User: What surface does this nanobody cover on its target, a bacterial DUF559 domain-containing protein?

Target: MRKTKNYFALPFNPELKQRARKLRQAGNLSEVLLWNQIKKKQLLGLDFDRQKIIGNYIVDFYCAELKVALEIDGESHINKAEYDARRDAYLKSLGLTVIHVTDEDVKRNLAGVMVWLEGHVALKK

Starting nanobody: EVQLVESGGGLVQTGDSLRLSCAASGSILDNSYAAWFRQAPGKQRELVARVGVFGSTDYADFAKVRFTISRDTAKQTVYLQMSSLRPEDTAVYYCAVIYDGVRYWGQGTQVTVSS

Predicted complex (target, then binder):
Amino acid sequence: MRKTKNYFALPFNPELKQRARKLRQAGNLSEVLLWNQIKKKQLLGLDFDRQKIIGNYIVDFYCAELKVALEIDGESHINKAEYDARRDAYLKSLGLTVIHVTDEDVKRNLAGVMVWLEGHVALKK
Amino acid sequence: EVQLVESGGGLVQTGDSLRLSCAASGSILDNSYAAWFRQAPGKQRELVARVGVFGSTDYADFAKVRFTISRDTAKQTVYLQMSSLRPEDTAVYYCAVIYDGVRYWGQGTQVTVSS
């Protein structure tokens, strides 16, 4: 039986609480589109948190049961690519698996993204 | 293991076209979007284009008109079609994927555009 105690084991920067709340309230288009498909355990019965604080980062969606972060990658820039690499390395160092989708795929082919996520090996119990 | 092998670079003249290929090992592209980056001498590596698992594309401003990224998941290959090449396109071009939360790079392929 899996447990949710990983919430208590993960690093947590409390200074990010207000920023995470604002991000959950604001929601950009691709985040809203994807959230509407995964909220209320719609994706494989998995429970996802939005804008989860892990260390000094806020991840878009996090499934504690499987230790999986789901990230929507927006328009890329060279500085952002380096930051994303450090972020991914940090999350992986904590034992998390990170799934990346592009914002363009979410906005233009949401149905395909959802079928792909349903078949994703990292989301299989 | 993750392996990416770029090919198709070379020396060409202004106005020429080139097609770069990136062969990915195993079934990496089934679960990863892919991108092309480039690095000119003395510059930082910059995004050229990316293609999502389902074919959605995104381009840097300099590439929007002249370059086309595509993928063939059955062949585990990503392509960058470059046309109307200019000397400022001279760079090492790198294929990249994100697999299991880690960004992987190929060794790069040199593109040199003479005037």

Reply: It covers strands carrying the target's D73, H100 and T102, and helices carrying K92, D103 to D105, and W116. Numbering is sequential along each chain, without an antibody scheme. All structures and outcomes here are computed predictions, plausible but not verified by measurement.

User: The binder's G52, in CDR2, grazes target T102 and D105. If I introduce G52Y, does predicted binding go down?

Reply: Yes, it drops against the parent, meaning the best design so far. No reliable pose emerges, but a ring may not fit here.

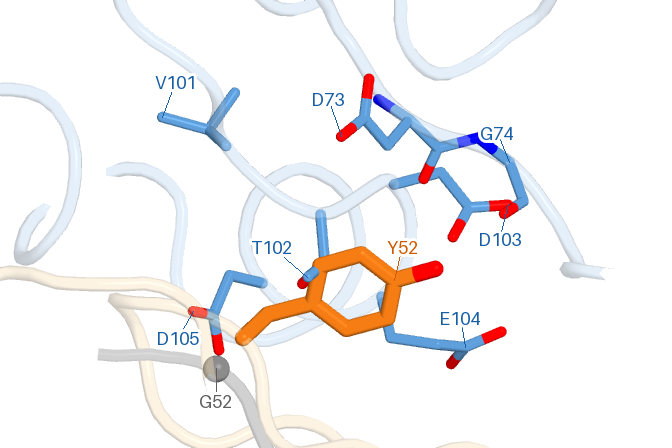
G52Y is overlaid on the parent's pose near target T102 and D105, with the old residue gray, the new orange and the target's residues blue. Each close-up shows one of several predicted models, with close polar atoms joined by dashes; the description keeps to bonds found in a majority of the models.

User: Binder Y33, in CDR1, hydrogen-bonds to target D73 and rests against H100, V101 and T102. Can Y33F out-bind the parent?

Reply: No, it is predicted to fall short. Its placement is uncertain, perhaps because phenylalanine lacks the hydroxyl that bonds to D73.

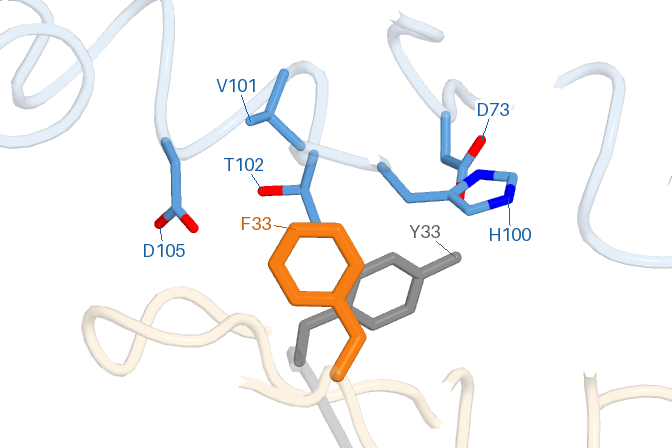
Y33F is shown with target D73, H100 and T102.

User: Binder G101, in CDR3, brushes target D88, A89 and V98. True or false: G101R would cost some binding.

Reply: True, predicted binding is lost. The pose is unresolved; arginine may crowd the site or restrict the loop.

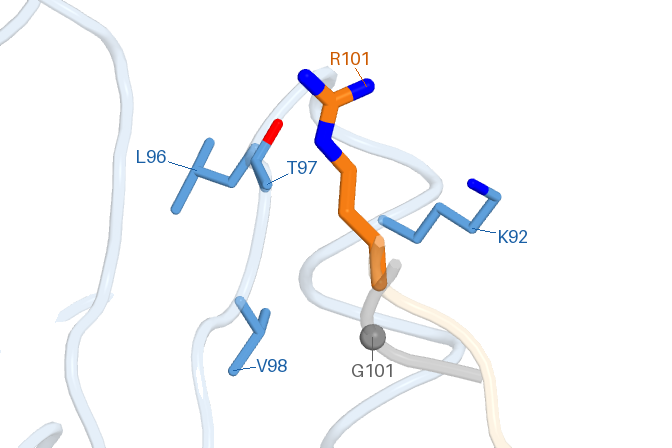
G101R is overlaid on the parent's pose near target K92 and V98.

User: If Y33E replaces the binder's tyrosine beside target D73, does binding go down?

Reply: Yes, modelled binding drops, with no dependable pose. Glutamate removes the ring and probably repels the aspartate.

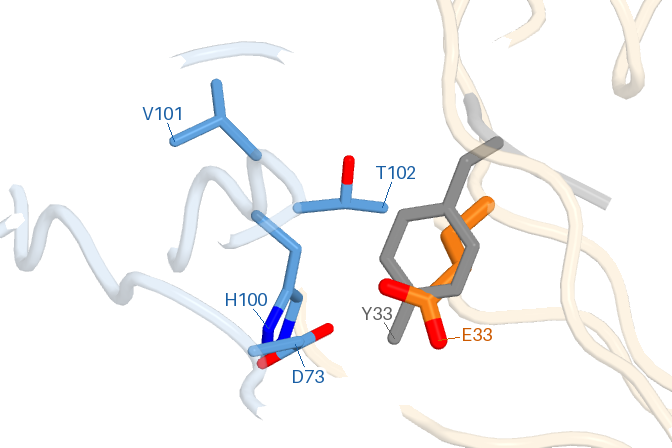
Y33E is shown with target D73, H100 and T102.

User: Binder F54, in CDR2, lies against target D105, N109, G112, V113 and W116. Can F54E beat the parent?

Reply: No, it is expected to bind less well. No clear pose results, and this largely nonpolar patch probably disfavors a charge.

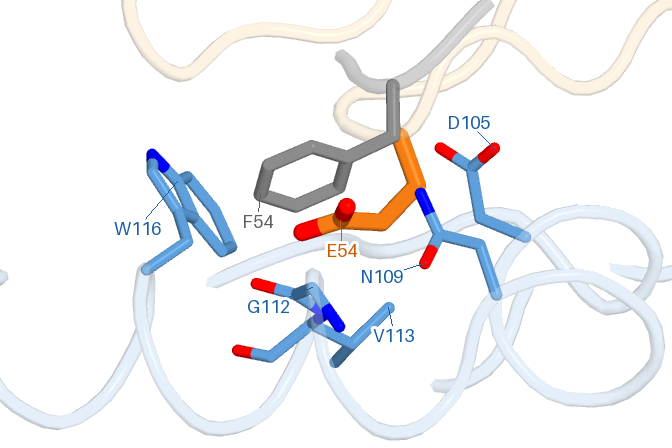
F54E is overlaid on the parent's pose near target V113 and W116.

User: Binder S56, also in CDR2, hydrogen-bonds to target D105 and the E104 backbone. True or false: S56V would cost binding.

Reply: True, computed binding weakens. The geometry is uncertain, but valine's lack of a hydroxyl is a plausible cause.

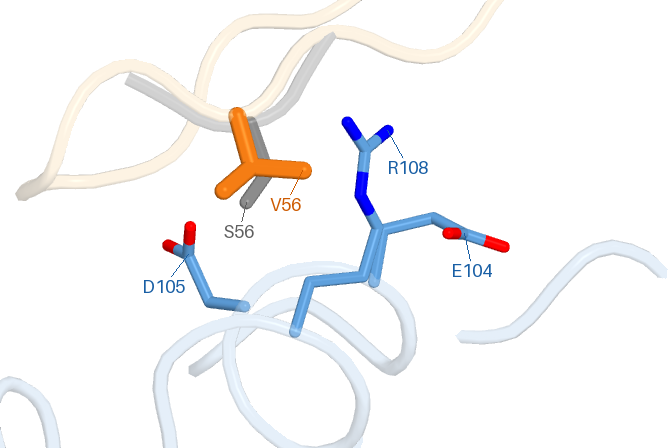
S56V is shown with target E104, D105 and R108.

User: Binder D30, in CDR1, only skims target W116. Does D30E lower binding?

Reply: No, predicted binding holds about steady. There is no trustworthy pose to explain why, and the edit is not kept.

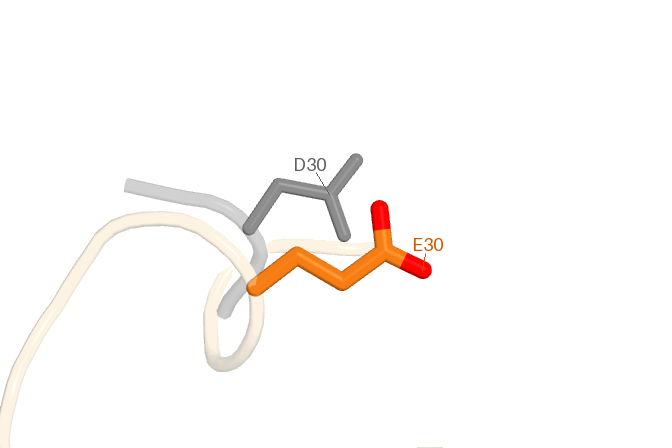
D30E is shown with no target residue close enough to draw.

User: Binder V53, in CDR2, touches target W116 and bonds through its backbone to D105. Can V53I out-bind the parent?

Reply: Yes, it is predicted to, and it becomes the parent. The contacts are the same, though the extra carbon may fit more snugly against the tryptophan.

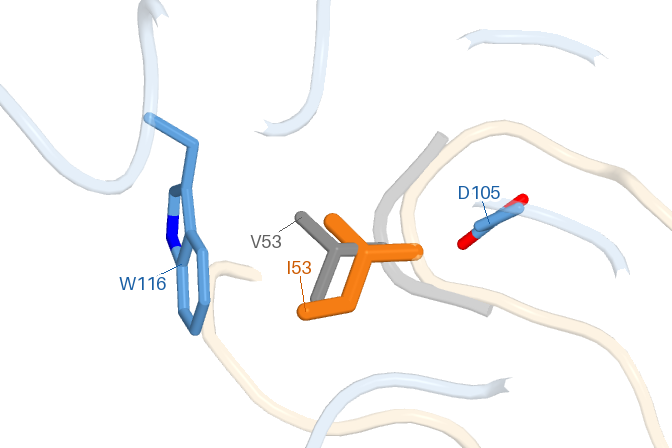
V53I is shown with target D105 and W116.

User: Back at binder G52, beside target T102 and D105, true or false: G52N would cost binding.

Reply: True, and the predicted loss is large. The variant finds no convincing pose, suggesting that even a modest polar side chain is hard to accommodate.

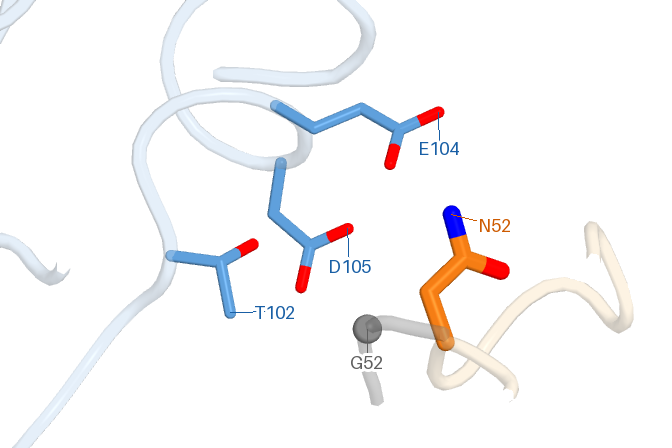
G52N is shown with target T102, E104 and D105.

User: And if I introduce G52T at that same light contact, does binding go down?

Reply: Yes, modelled binding drops, again without a settled pose. With tyrosine, asparagine and threonine all losing, glycine's small size or backbone freedom probably matters.

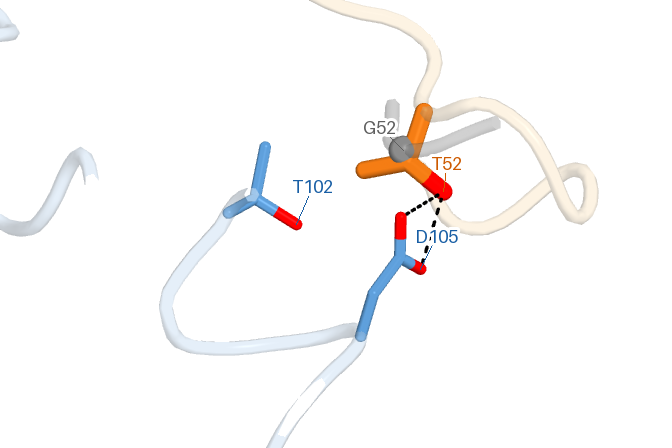
G52T is shown with target T102 and D105.

User: Binder R103, in CDR3, forms a salt bridge with target D84. Can R103Y out-bind the parent?

Reply: No, the prediction is roughly a tie, so arginine stays. Tyrosine only brushes target A81 and D84, which suggests the bridge contributes little.

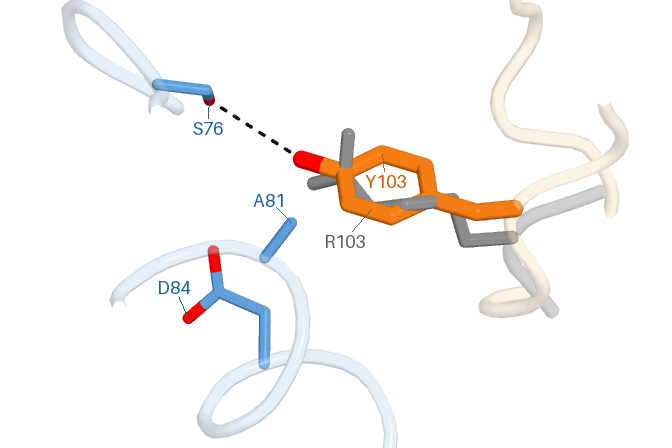
R103Y is shown with target S76, A81 and D84.

User: Binder I98, in CDR3, leans on target H100. True or false: I98K would cost binding.

Reply: False; predicted binding rises greatly, and the edit joins V53I in the parent. Lysine still touches H100 and adds salt bridges to target D73 and D88. Binder D100 gains a hydrogen bond to the target's V98 backbone, and the binder's G101 backbone gains one to target H100. Binder Y33 and W105 lose contact with target V101 and A81, respectively. Placing a positive charge between two acids probably outweighs those losses.

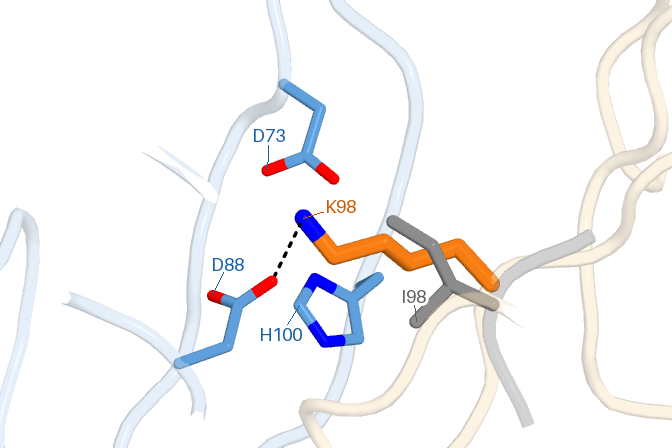
I98K is shown with target D73, D88 and H100.

User: Besides that bond to V98, binder D100 has a salt bridge to target K92. Does D100E lower binding?

Reply: Yes, computed binding drops sharply. Both interactions vanish, leaving a faint touch on V98, and binder G101 loses its bond to target H100. The charge is unchanged, so the extra length probably spoils the loop's fit.

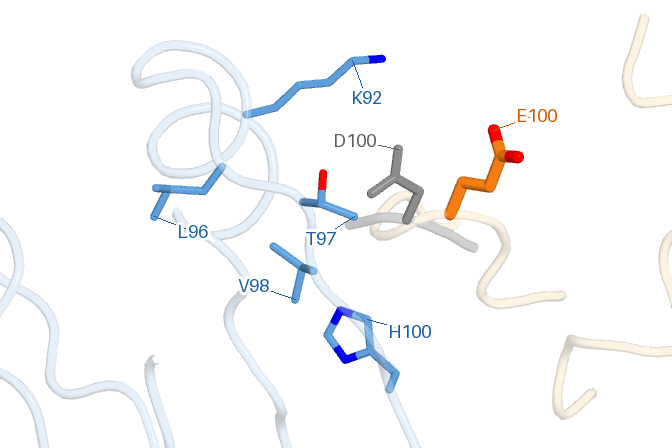
D100E is shown with target K92, V98 and H100.

User: Binder Y33 still bonds to target D73 and touches H100 and T102. Can Y33F out-bind this parent?

Reply: No, it is predicted to fall far short. The ring keeps its packing but loses the hydrogen bond. Binder R50 also loses its salt bridge to target D103, and binder D100 its bond to target V98. The hydroxyl may help align the wider interface.

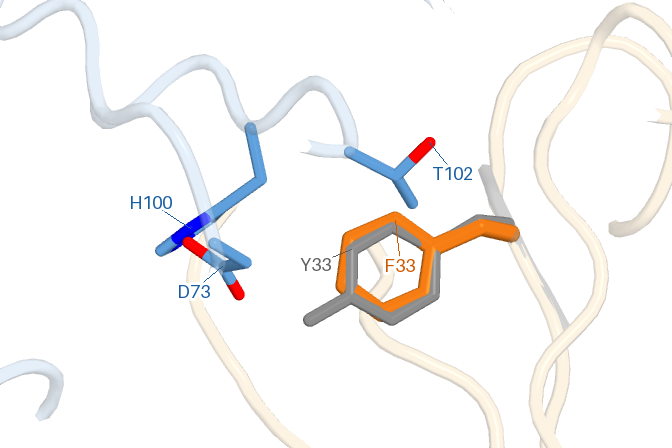
Y33F is shown beside target D73, H100 and T102.

User: Binder F54 covers the target patch around V113 and W116. True or false: F54I would cost binding.

Reply: False; it gains predicted binding and is carried forward. Isoleucine keeps the same contacts, including a backbone bond to target D105. The binder's G55 backbone now bonds to D105 too, and its framework residues F37 and L47 meet target I78. Hydrogen bonds from binder N31 to target W116 and binder S56 to target E104 are lost. A smaller hydrophobic side chain may let the nanobody settle more favorably.

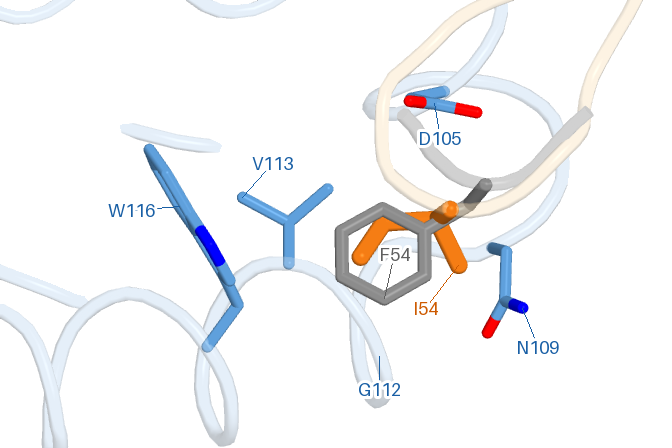
F54I is shown with target D105, N109, V113 and W116.

User: With binder Y33 still bonded to target D73 in this parent, does Y33F lower binding?

Reply: Yes, modelled binding drops. The ring's packing persists and binder R50 gains a bond to the target's G74 backbone, but that apparently cannot replace the hydroxyl's bond.

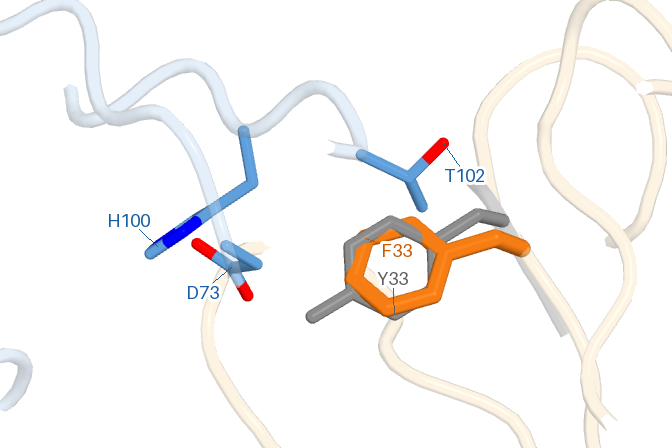
Y33F is shown among target D73, H100 and T102.

User: Binder Y99, in CDR3, makes no consistent target contact. Can Y99E out-bind the parent?

Reply: No, predicted binding is about level, so the parent stands. Glutamate only grazes target H100. Binder S56 regains its bond to target E104 but leaves R108, while binder D100 meets target T97. The position seems peripheral.

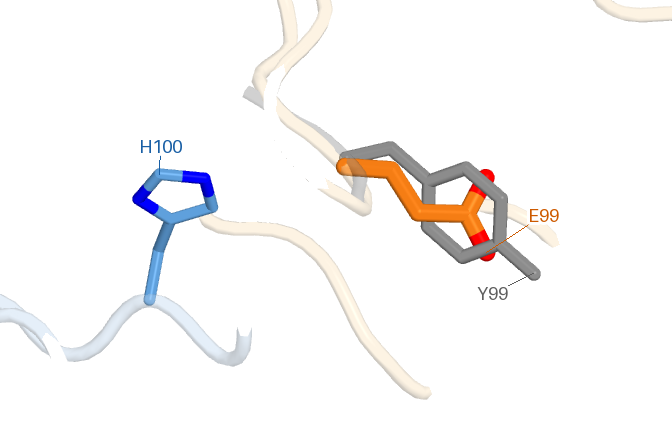
Y99E is shown with target H100.

User: Which design comes out best, and what does this target want?

Reply: The best carries V53I, F54I and I98K. It has a confidently modelled interface and is predicted to bind far better than the start.

Final nanobody: EVQLVESGGGLVQTGDSLRLSCAASGSILDNSYAAWFRQAPGKQRELVARVGIIGSTDYADFAKVRFTISRDTAKQTVYLQMSSLRPEDTAVYYCAVKYDGVRYWGQGTQVTVSS

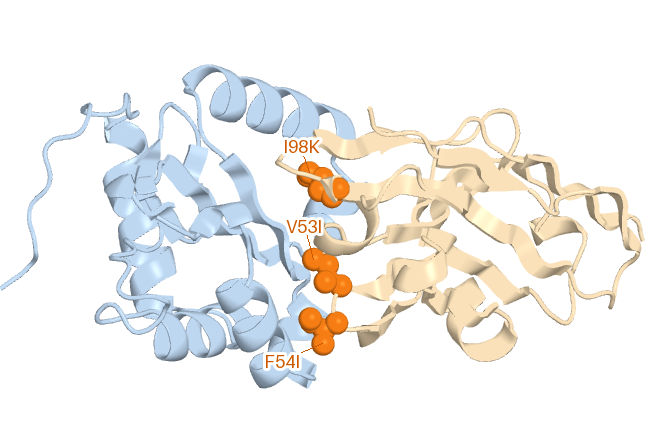
The whole complex shows the target in pale blue and the binder in pale orange, with the V53I, F54I and I98K side chains as orange spheres.

The predictions favor hydrophobic side chains at binder positions 53 and 54, against target W116, with isoleucine the best tried at each, while the CDR2 backbone bonds to target D105. They favor lysine at binder position 98, which in the final design pairs with target D88 and rests on H100.

They also favor keeping precise polar contacts: the binder's Y33 hydroxyl for target D73, its S56 for target D105, and its short D100 for target K92 and the V98 backbone. The edits tried at binder positions 30, 99 and 103 make little predicted difference. On the binder, the predictions argue against enlarging G52, putting arginine at 101 or valine at 56, placing an acid at 33 or 54, lengthening D100, and removing the Y33 hydroxyl.